# Nanobody substitutions against the mouse C1r-like CUB domain

The target was the CUB domain of mouse complement C1r subcomponent-like protein.

Target sequence: SVLLAQQSPQQLTSPGYPEPYLKGQESHTDIEAPEGFAVRLTFQDFDLEPSPDCEGDSVTISTGGTDATRLCGRQGSPLGNPPGHREFVSSGRSLRLTFQAHSSSKSKITHLHKGFLALYQAV

Starting nanobody, numbered sequentially rather than by an antibody scheme: QWQLVESGGGLVQAGGSLRLSCTASGFTFSRYSFGWYRQTAGNEREWVAFIIHIGSTTYADSVKGRFTISRDNAKNTVYLQMNSLKPEDTAVYYCAATKLNSPGYSWGQGTPVTVSS

Computed backbone of the complex, before any changes:
């Protein structure tokens, strides 16, 4: 989907948040700011199943350069790569967020995870 | 009936402090996110601070370090503690409420704050 950022904060969540996300869910979100602005995104709640290099469930942030940051785990946990209090600011007018909940590699799903809530805004 | 009522505004000298309150009624307070906004005559409403339903906060750069937003779910009240006030903080302050996955805000009627030099 495509979202238009405003100077006031706006909320973006994983599907079904705050209820636990289902395996196999996926979303792709492009956030675009008005001319002359960048997109700033921060995570206010973040709870994904952790995995090495976030190869399982993940949120990927692309800020417009060549780099993308892959996130997983839970705020405050040393496992995975949770976002903490980091601010993600696009280099241009656009930021892409991809959420993937693989059905996958561990199969033995005994823990429930809420997904995420982020705030975005034009800056 | 669904309401947001702001209070605590007034006249204060530069460098002083005020605490604004916003009391909500008629809905499940703990499931809402809240913001404070301010407006001067002839200008668009400016975002000041935001607190989500689980308590995480964010602030506009112009108030960061001086203002603190908080919530008391037991009292259905959101607060804005304003310290080190400057004349440019003079505005009508509005409380706003929104739910997850909702594009709209519900607004209070505002409380005026005047900061004198």
């Amino acid at each position: 989907s495509v979202l238009l950022a405003q100077q006031s904060p706006q909320q973006l969540t994983s599907p079904g948040y705050p209820e636990p996300y289902l395996k196999g869910q996926e979303s792709h979100t492009d956030i675009e700011a008005p001319e002359g602005f960048a997109v700033r995104l921060t995570f206010q709640d973040f709870d994904l199943e952790p995995s090495p290099d976030c190869e399982g469930d993940s949120v990927t942030i692309s800020t417009g350069g060549t780099d993308a940051t892959r996130l997983c785990g839970r705020q405050g946990s040393p496992l995975g790569n949770p976002p903490g209090h980091r601010e993600f600011v696009s280099s241009g007018r656009s930021l892409r967020l991809t959420f993937q909940a693989h059905s996958s590699s561990k199969s033995k799903i005994t823990h429930l995870h809420k997904g995420f809530l982020a705030l975005y805004q034009a800056v | 009936q669904w309401q947001l009522v702001e209070s605590g505004g007034g006249l204060v000298q530069a460098g002083g402090s005020l605490r604004l309150s916003c009391t909500a009624s008629g809905f499940t307070f703990s499931r809402y996110s809240f913001g404070w906004y301010r407006q001067t005559a002839g200008n668009e409403r400016e975002w000041v601070a935001f607190i989500i339903h689980i308590g995480s906060t964010t602030y506009a750069d112009s108030v960061k370090g001086r203002f603190t937003i908080s919530r008391d779910n037991a009292k259905n009240t959101v607060y804005l503690q304003m310290n080190s006030l400057k004349p440019e903080d003079t505005a009508v302050y509005y409380c706003a409420a929104t739910k997850l996955n909702s594009p709209g805000y519900s607004w209070g009627q505002g409380t005026p704050v005047t900061v004198s030099s």

All structures and effects on binding were computational predictions, and none was measured.

## The CDR2 and CDR3 surfaces

With Phe50His/Ile52Ser/Asn101Tyr present, the binder's hold was predicted to loosen greatly. In the starting design, Phe50 had rested against target Gln11 and Leu119, Ile52 against target Gln44 and Leu117, and Asn101 had hydrogen-bonded to target Thr13. The mutant could not be placed reliably. Facing the leucines with more polar side chains may have hurt, although the tyrosine could also have contributed.

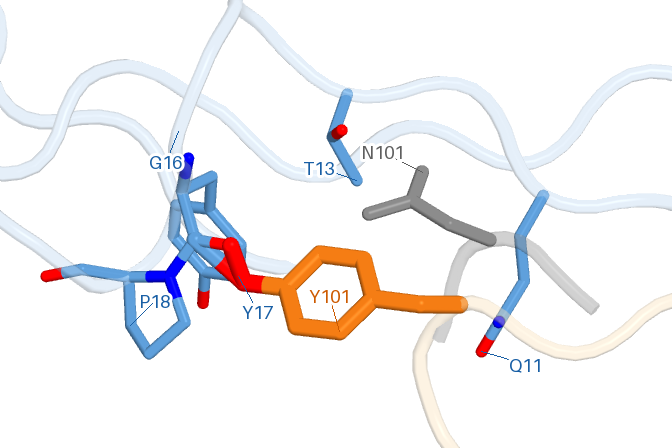
Asn101Tyr, with the old side chain in gray, the new one in orange and target residues including Thr13 and Tyr17 in blue. In every panel, a dashed line is a polar contact in that particular model; the text follows the consensus of the predictions, so the two can differ.

Leu100Ile/Pro103Asn strongly reinforced the modelled interaction, and this mutant became the parent sequence, the design to beat. Binder residue 100 moved from target Tyr17 and Leu117 to Pro18. Where Pro103 had made no lasting contact, Asn103 lay against target Gln10 and Gln11 and hydrogen-bonded to the Gln11 backbone. The backbones of binder Lys99 and Ser102 also gained bonds to that glutamine, while Asn101 lost its bond to target Thr13. Removing a rigid proline plausibly let CDR3 settle around target Gln11, but neither substitution was tested alone.

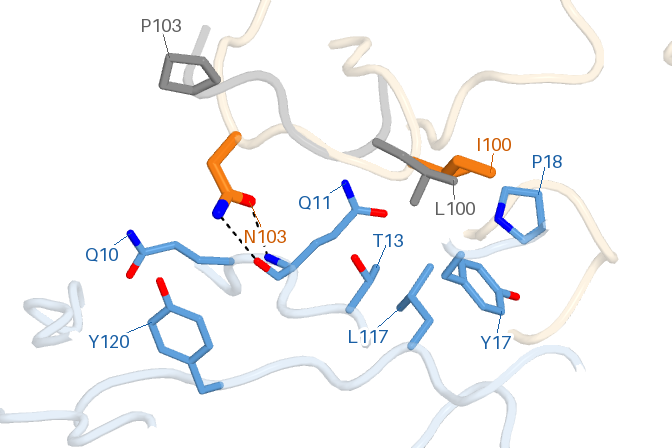
Leu100Ile/Pro103Asn with target Gln10, Gln11, Tyr17, Pro18 and Leu117.

As for Ile54Trp/Thr98Lys, predicted binding ended up far worse. Ile54 had touched target Asp45, whereas Trp54 lay on target Tyr17 and Leu117. Lys98 hydrogen-bonded to target Gln10, where the threonine had only grazed Gln11. The whole binder shifted, gaining contacts such as a bond from its Tyr37 to target Ser8, but pulling Phe50 off target Gln11 and Leu119 and Ile52 off target Gln44. The new contacts apparently did not repay that lost packing.

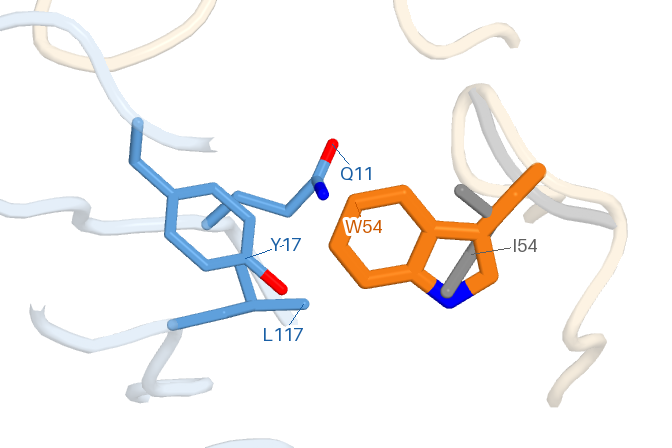
Ile54Trp near target Gln11, Tyr17 and Leu117, with the old binder laid onto the new pose.

Ile52Leu/Ile54Tyr/Ile100Val was computed to bind much more loosely than the parent sequence. The isoleucines had covered target Gln44 and Leu117, Asp45, and Pro18, respectively. No dependable arrangement emerged for the mutant, so its contacts could not show which change mattered.

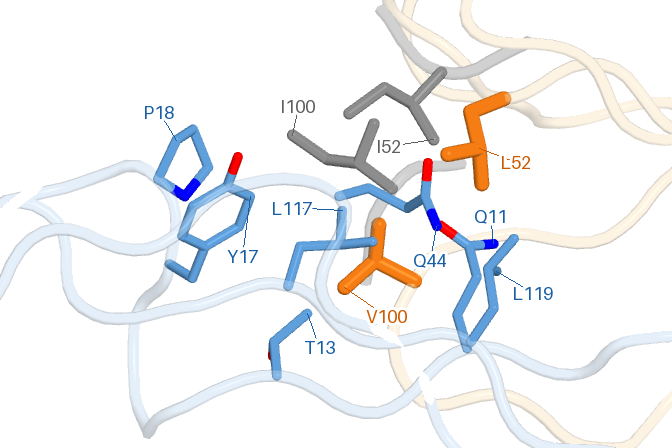
Ile52Leu and Ile100Val among target Tyr17, Pro18, Gln44 and Leu117.

The Arg31Lys/Ser56Thr mutant roughly matched the parent sequence in predicted binding and was not kept. In CDR1, Arg31 had only brushed target Pro18, and Lys31 found no steady partner. Thr56 retained a hydroxyl and stayed against target Gln44, now hydrogen-bonding to its backbone. Both substitutions preserved the local chemistry, which probably explained the small effect.

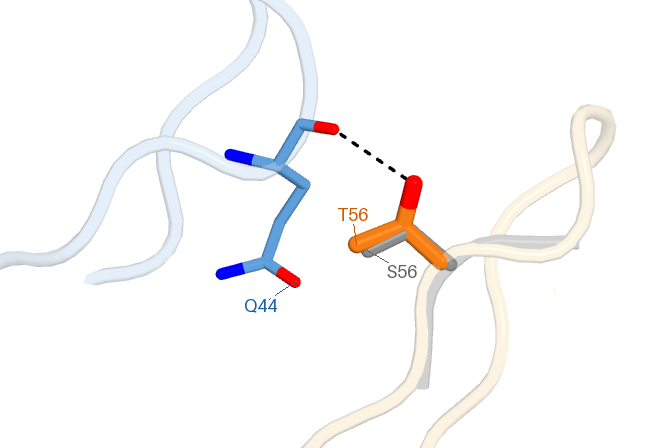
Ser56Thr beside target Gln44.

## CDR3 between target Gln11 and Tyr17

With Thr57Ala/Ile100Leu/Asn103Thr in place, the binder's grip was expected to loosen. Binder residue 57 scarcely reached target Gln44 in either form, and Leu100 traded target Pro18 for Tyr17. Thr103 kept none of the asparagine's contacts with target Gln10 and Gln11, and the binder's Ser102 backbone also let go, although Asn101 regained target Thr13. This partial return to the starting contacts suggested that position 103 needed more than the absence of proline.

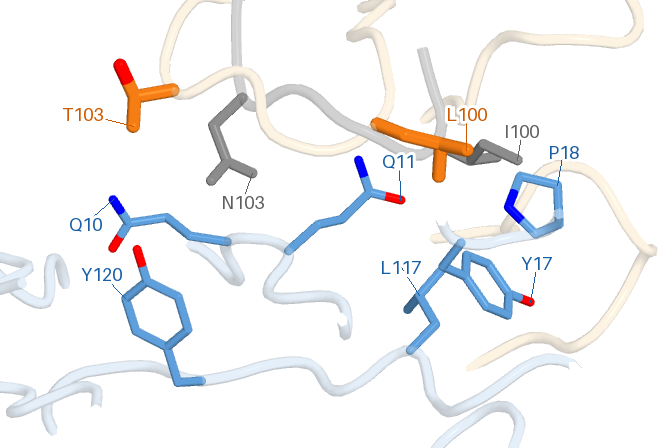
Ile100Leu and Asn103Thr with target Gln10, Gln11, Tyr17 and Pro18.

Ile54Tyr/Ile100Asn/Asn101Arg severely undermined the predicted interaction. The parent had used Ile54 against target Asp45, Ile100 against target Pro18, and Asn101 to bond to the target Tyr17 backbone. The mutant had no trustworthy pose, leaving lost hydrophobic contact and added bulk as possible causes.

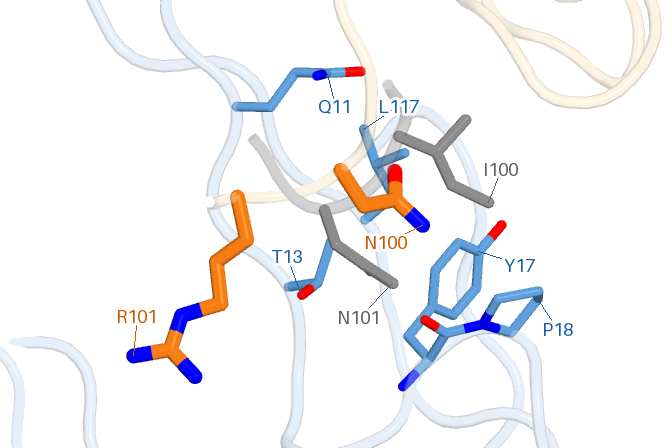
Ile100Asn and Asn101Arg laid onto the earlier pose, near target Thr13, Tyr17 and Pro18.

With Asn101Gly alone, modelled binding ended up better, and this became the parent sequence. Glycine gave up the hydrogen bond to the target Tyr17 backbone and only skimmed target Gln11 and Thr13. Next door, binder Ile100 left target Pro18 and now sat against Tyr17 and Leu117. Glycine has no side chain and allows unusual backbone angles, so a more comfortable loop fit may have outweighed the lost bond.

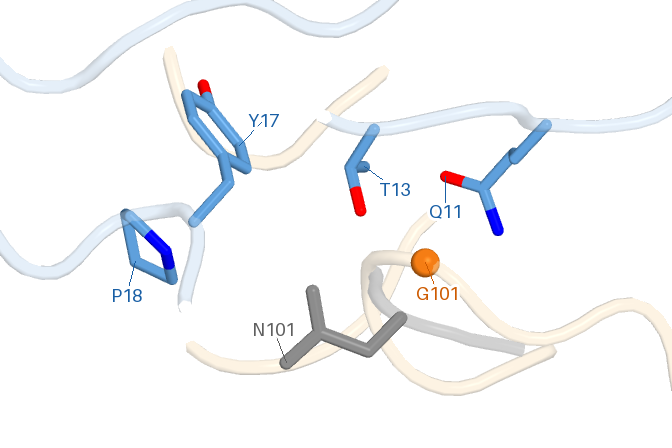
Asn101Gly with target Gln11, Thr13, Tyr17 and Pro18.

Ile100Ser/Asn103Gln came out as likely to bind far more weakly than the new parent, and the prediction gave no reliable placement. Serine offered little to replace the isoleucine's packing on target Tyr17 and Leu117. Glutamine kept the amide of Asn103 but held it one carbon farther out, perhaps too far to bond to the target Gln11 backbone. Either could have been responsible.

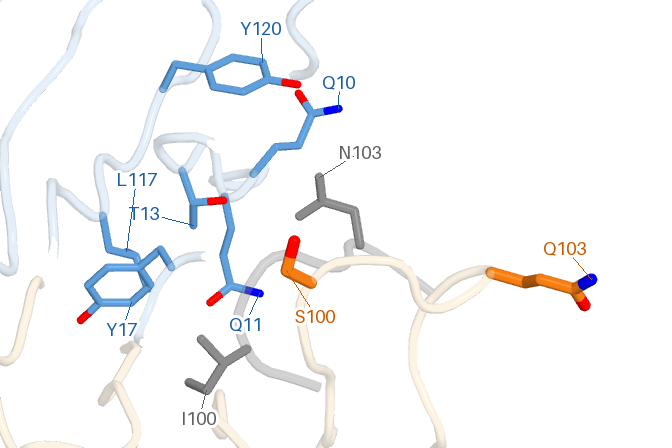
Ile100Ser/Asn103Gln laid onto the earlier pose, beside target Gln10, Gln11, Tyr17 and Leu117.

The Phe50Val/Ile100Val/Gly101Ala mutant fell far short of the parent sequence in computed binding. Val50 merely grazed target Pro9, whereas the phenyl ring had covered target Gln11 and Leu119. Val100 kept target Tyr17 but not Leu117, and Ala101 made only glancing contacts. Binder Ser56 also lost its bond to the target Gln44 backbone. The smaller valines probably left the interface underfilled, though a cost from losing glycine could not be excluded.

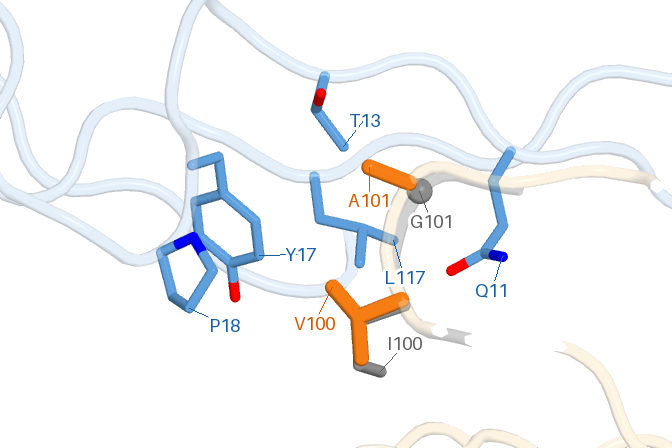
Ile100Val and Gly101Ala near target Gln11, Thr13, Tyr17 and Leu117.

## The target strands around Gln10, Gln44 and Leu119

Given Thr57Tyr/Asn103Met, the binder's hold was predicted to weaken sharply. Even as tyrosine, binder residue 57 hardly reached target Gln44, and neighboring Thr58 came off target Leu119. Met103 only brushed target Leu3, Gln10 and Tyr120, with no amide to bond to the Gln11 backbone. Losses in both loops may have contributed.

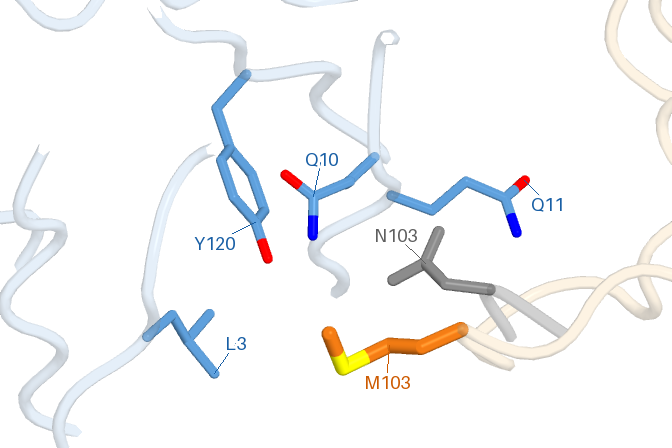
Asn103Met with target Leu3, Gln10, Gln11 and Tyr120.

Under Phe50Asp/His53Tyr, the modelled interaction was heavily undermined. Tyr53 kept the histidine's contact with target Tyr17, added a hydrogen bond to it and reached target Leu117. Asp50, however, abandoned target Gln11 and Leu119 and barely met Pro9. Binder Ser33 lost its bond to target Gln11, Ser56 its bond to the target Gln44 backbone, and Thr58 its packing on target Leu119. Exchanging a central aromatic ring for a short, charged group seemed the likelier cause.

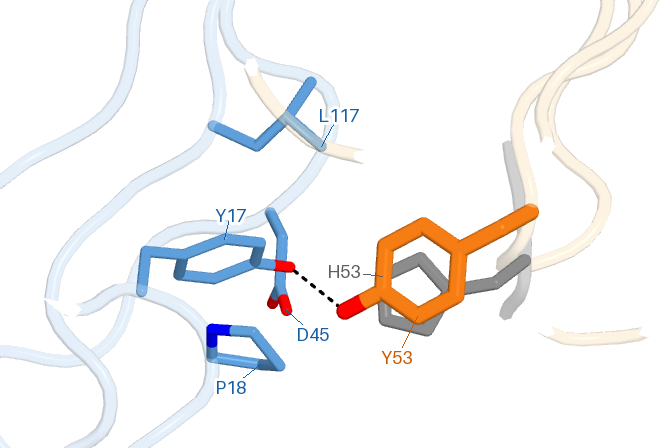
His53Tyr among target Tyr17, Pro18, Asp45 and Leu117.

As for Ser56Tyr, the binder was predicted to bind worse. Tyrosine still lay against target Gln44 but lacked the serine's hydrogen bonds to it. Elsewhere, binder Thr58 left target Leu119, Ile100 left target Leu117, and Tyr105 lost its bond to the target Pro9 backbone. The large ring may have disturbed the seating well beyond its own position.

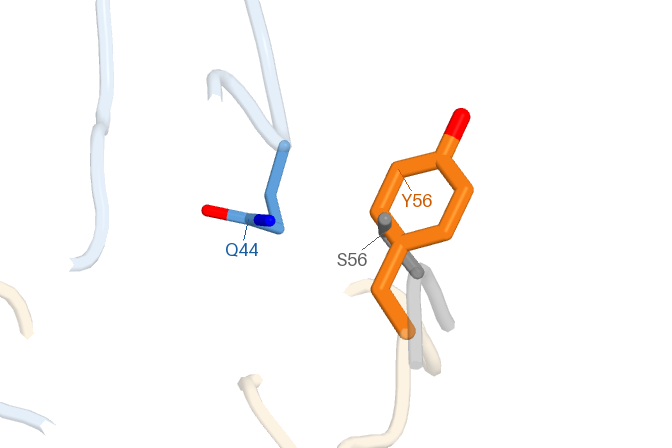
Ser56Tyr beside target Gln44.

Ile100Tyr/Asn103Val was expected to bind much less tightly than the parent sequence. Tyr100 kept target Tyr17 and exchanged Leu117 for Pro18, while Val103 made no persistent contact. Binder Ser102 lost its backbone bond to target Gln11, as it had with threonine at 103, and Ser56 lost its bond to the target Gln44 backbone. The pattern again pointed to a role for Asn103 without isolating it.

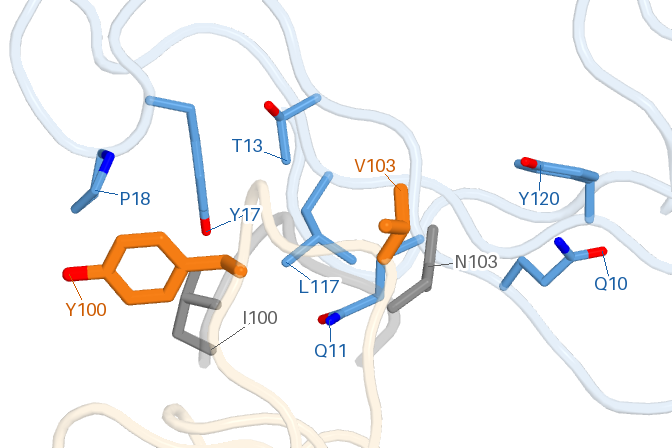
Ile100Tyr/Asn103Val with target Gln10, Gln11, Tyr17, Pro18 and Leu117.

Predicted binding of the Ser56Gln/Lys99Glu mutant paralleled that of the parent sequence, which was retained. Binder residue 99 bonded to target Gln11 through its backbone before and after, probably explaining the tolerance of a charge reversal. Gln56 touched target Gln44 without hydrogen bonds, and Ile100 left target Leu117. Ser56Tyr had shared those losses, so they seemed unlikely to explain its decline by themselves.

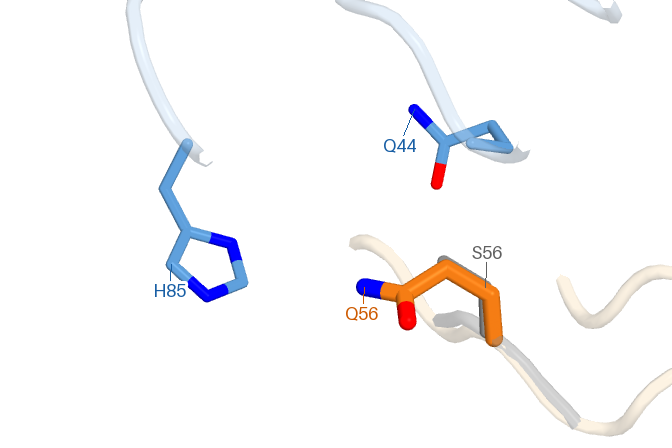
Ser56Gln near target Gln44 and His85.

With Ile52Thr/Thr58Val/Lys99Ser present, the binder's hold was predicted to tighten, and all three were kept. Thr52 preserved the packing on target Gln44 and Leu117, and Ser99 the backbone bond to target Gln11. Val58, with a methyl in place of a hydroxyl, touched target Pro9 as well as Leu119. Binder Ile100 moved from target Leu117 to Pro18, while Ser56 and Tyr105 lost their bonds to the target backbone. A better nonpolar match at position 58 was a plausible contributor, but the gain belonged to the combination.

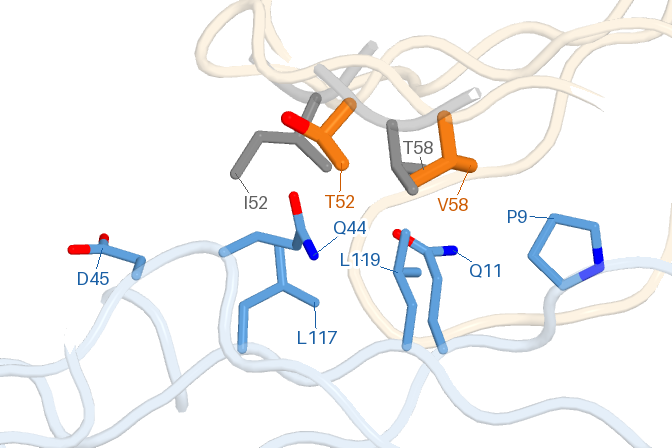
Ile52Thr and Thr58Val with target Pro9, Gln44, Leu117 and Leu119.

## The interface as a whole

The best design carried Ile52Thr/Thr58Val/Lys99Ser/Leu100Ile/Asn101Gly/Pro103Asn. It had a confidently modelled interface and was predicted to bind far better than the starting nanobody.

Final sequence: QWQLVESGGGLVQAGGSLRLSCTASGFTFSRYSFGWYRQTAGNEREWVAFITHIGSTVYADSVKGRFTISRDNAKNTVYLQMNSLKPEDTAVYYCAATSIGSNGYSWGQGTPVTVSS

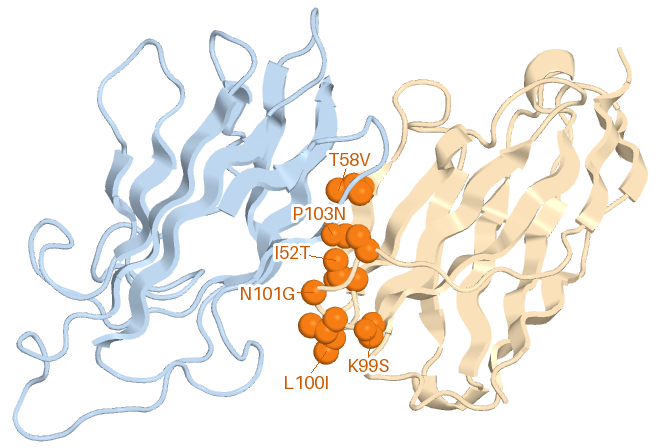
The final complex, with the target in pale blue, the binder in pale orange and side chains differing from the start as orange spheres.

On the CDR2 side, the predictions favored nonpolar cover for target Pro9 and Leu119, supplied by binder Phe50 and Val58, with framework Tyr37 and Trp47 against target Ser8. A beta-branched isoleucine or threonine at binder position 52 suited target Gln44 and Leu117, alongside His53 on target Tyr17 and Ile54 on target Asp45. Binder position 56 accepted serine, threonine or glutamine.

In CDR3, they favored Asn103 bonded to the target Gln11 backbone, glycine at 101, and Ile100 on the target patch formed by Tyr17, Pro18 and Leu117. Target Gln11 also engaged binder Ser33 in CDR1 and the backbones of residues 99 and 102, with the side chain at 99 apparently free to vary.

The predictions argued against tyrosine at binder position 56. They also disfavored every mutant that replaced Phe50, Ile100 or Asn103 or put a large aromatic residue at 54, although those changes always came with other substitutions.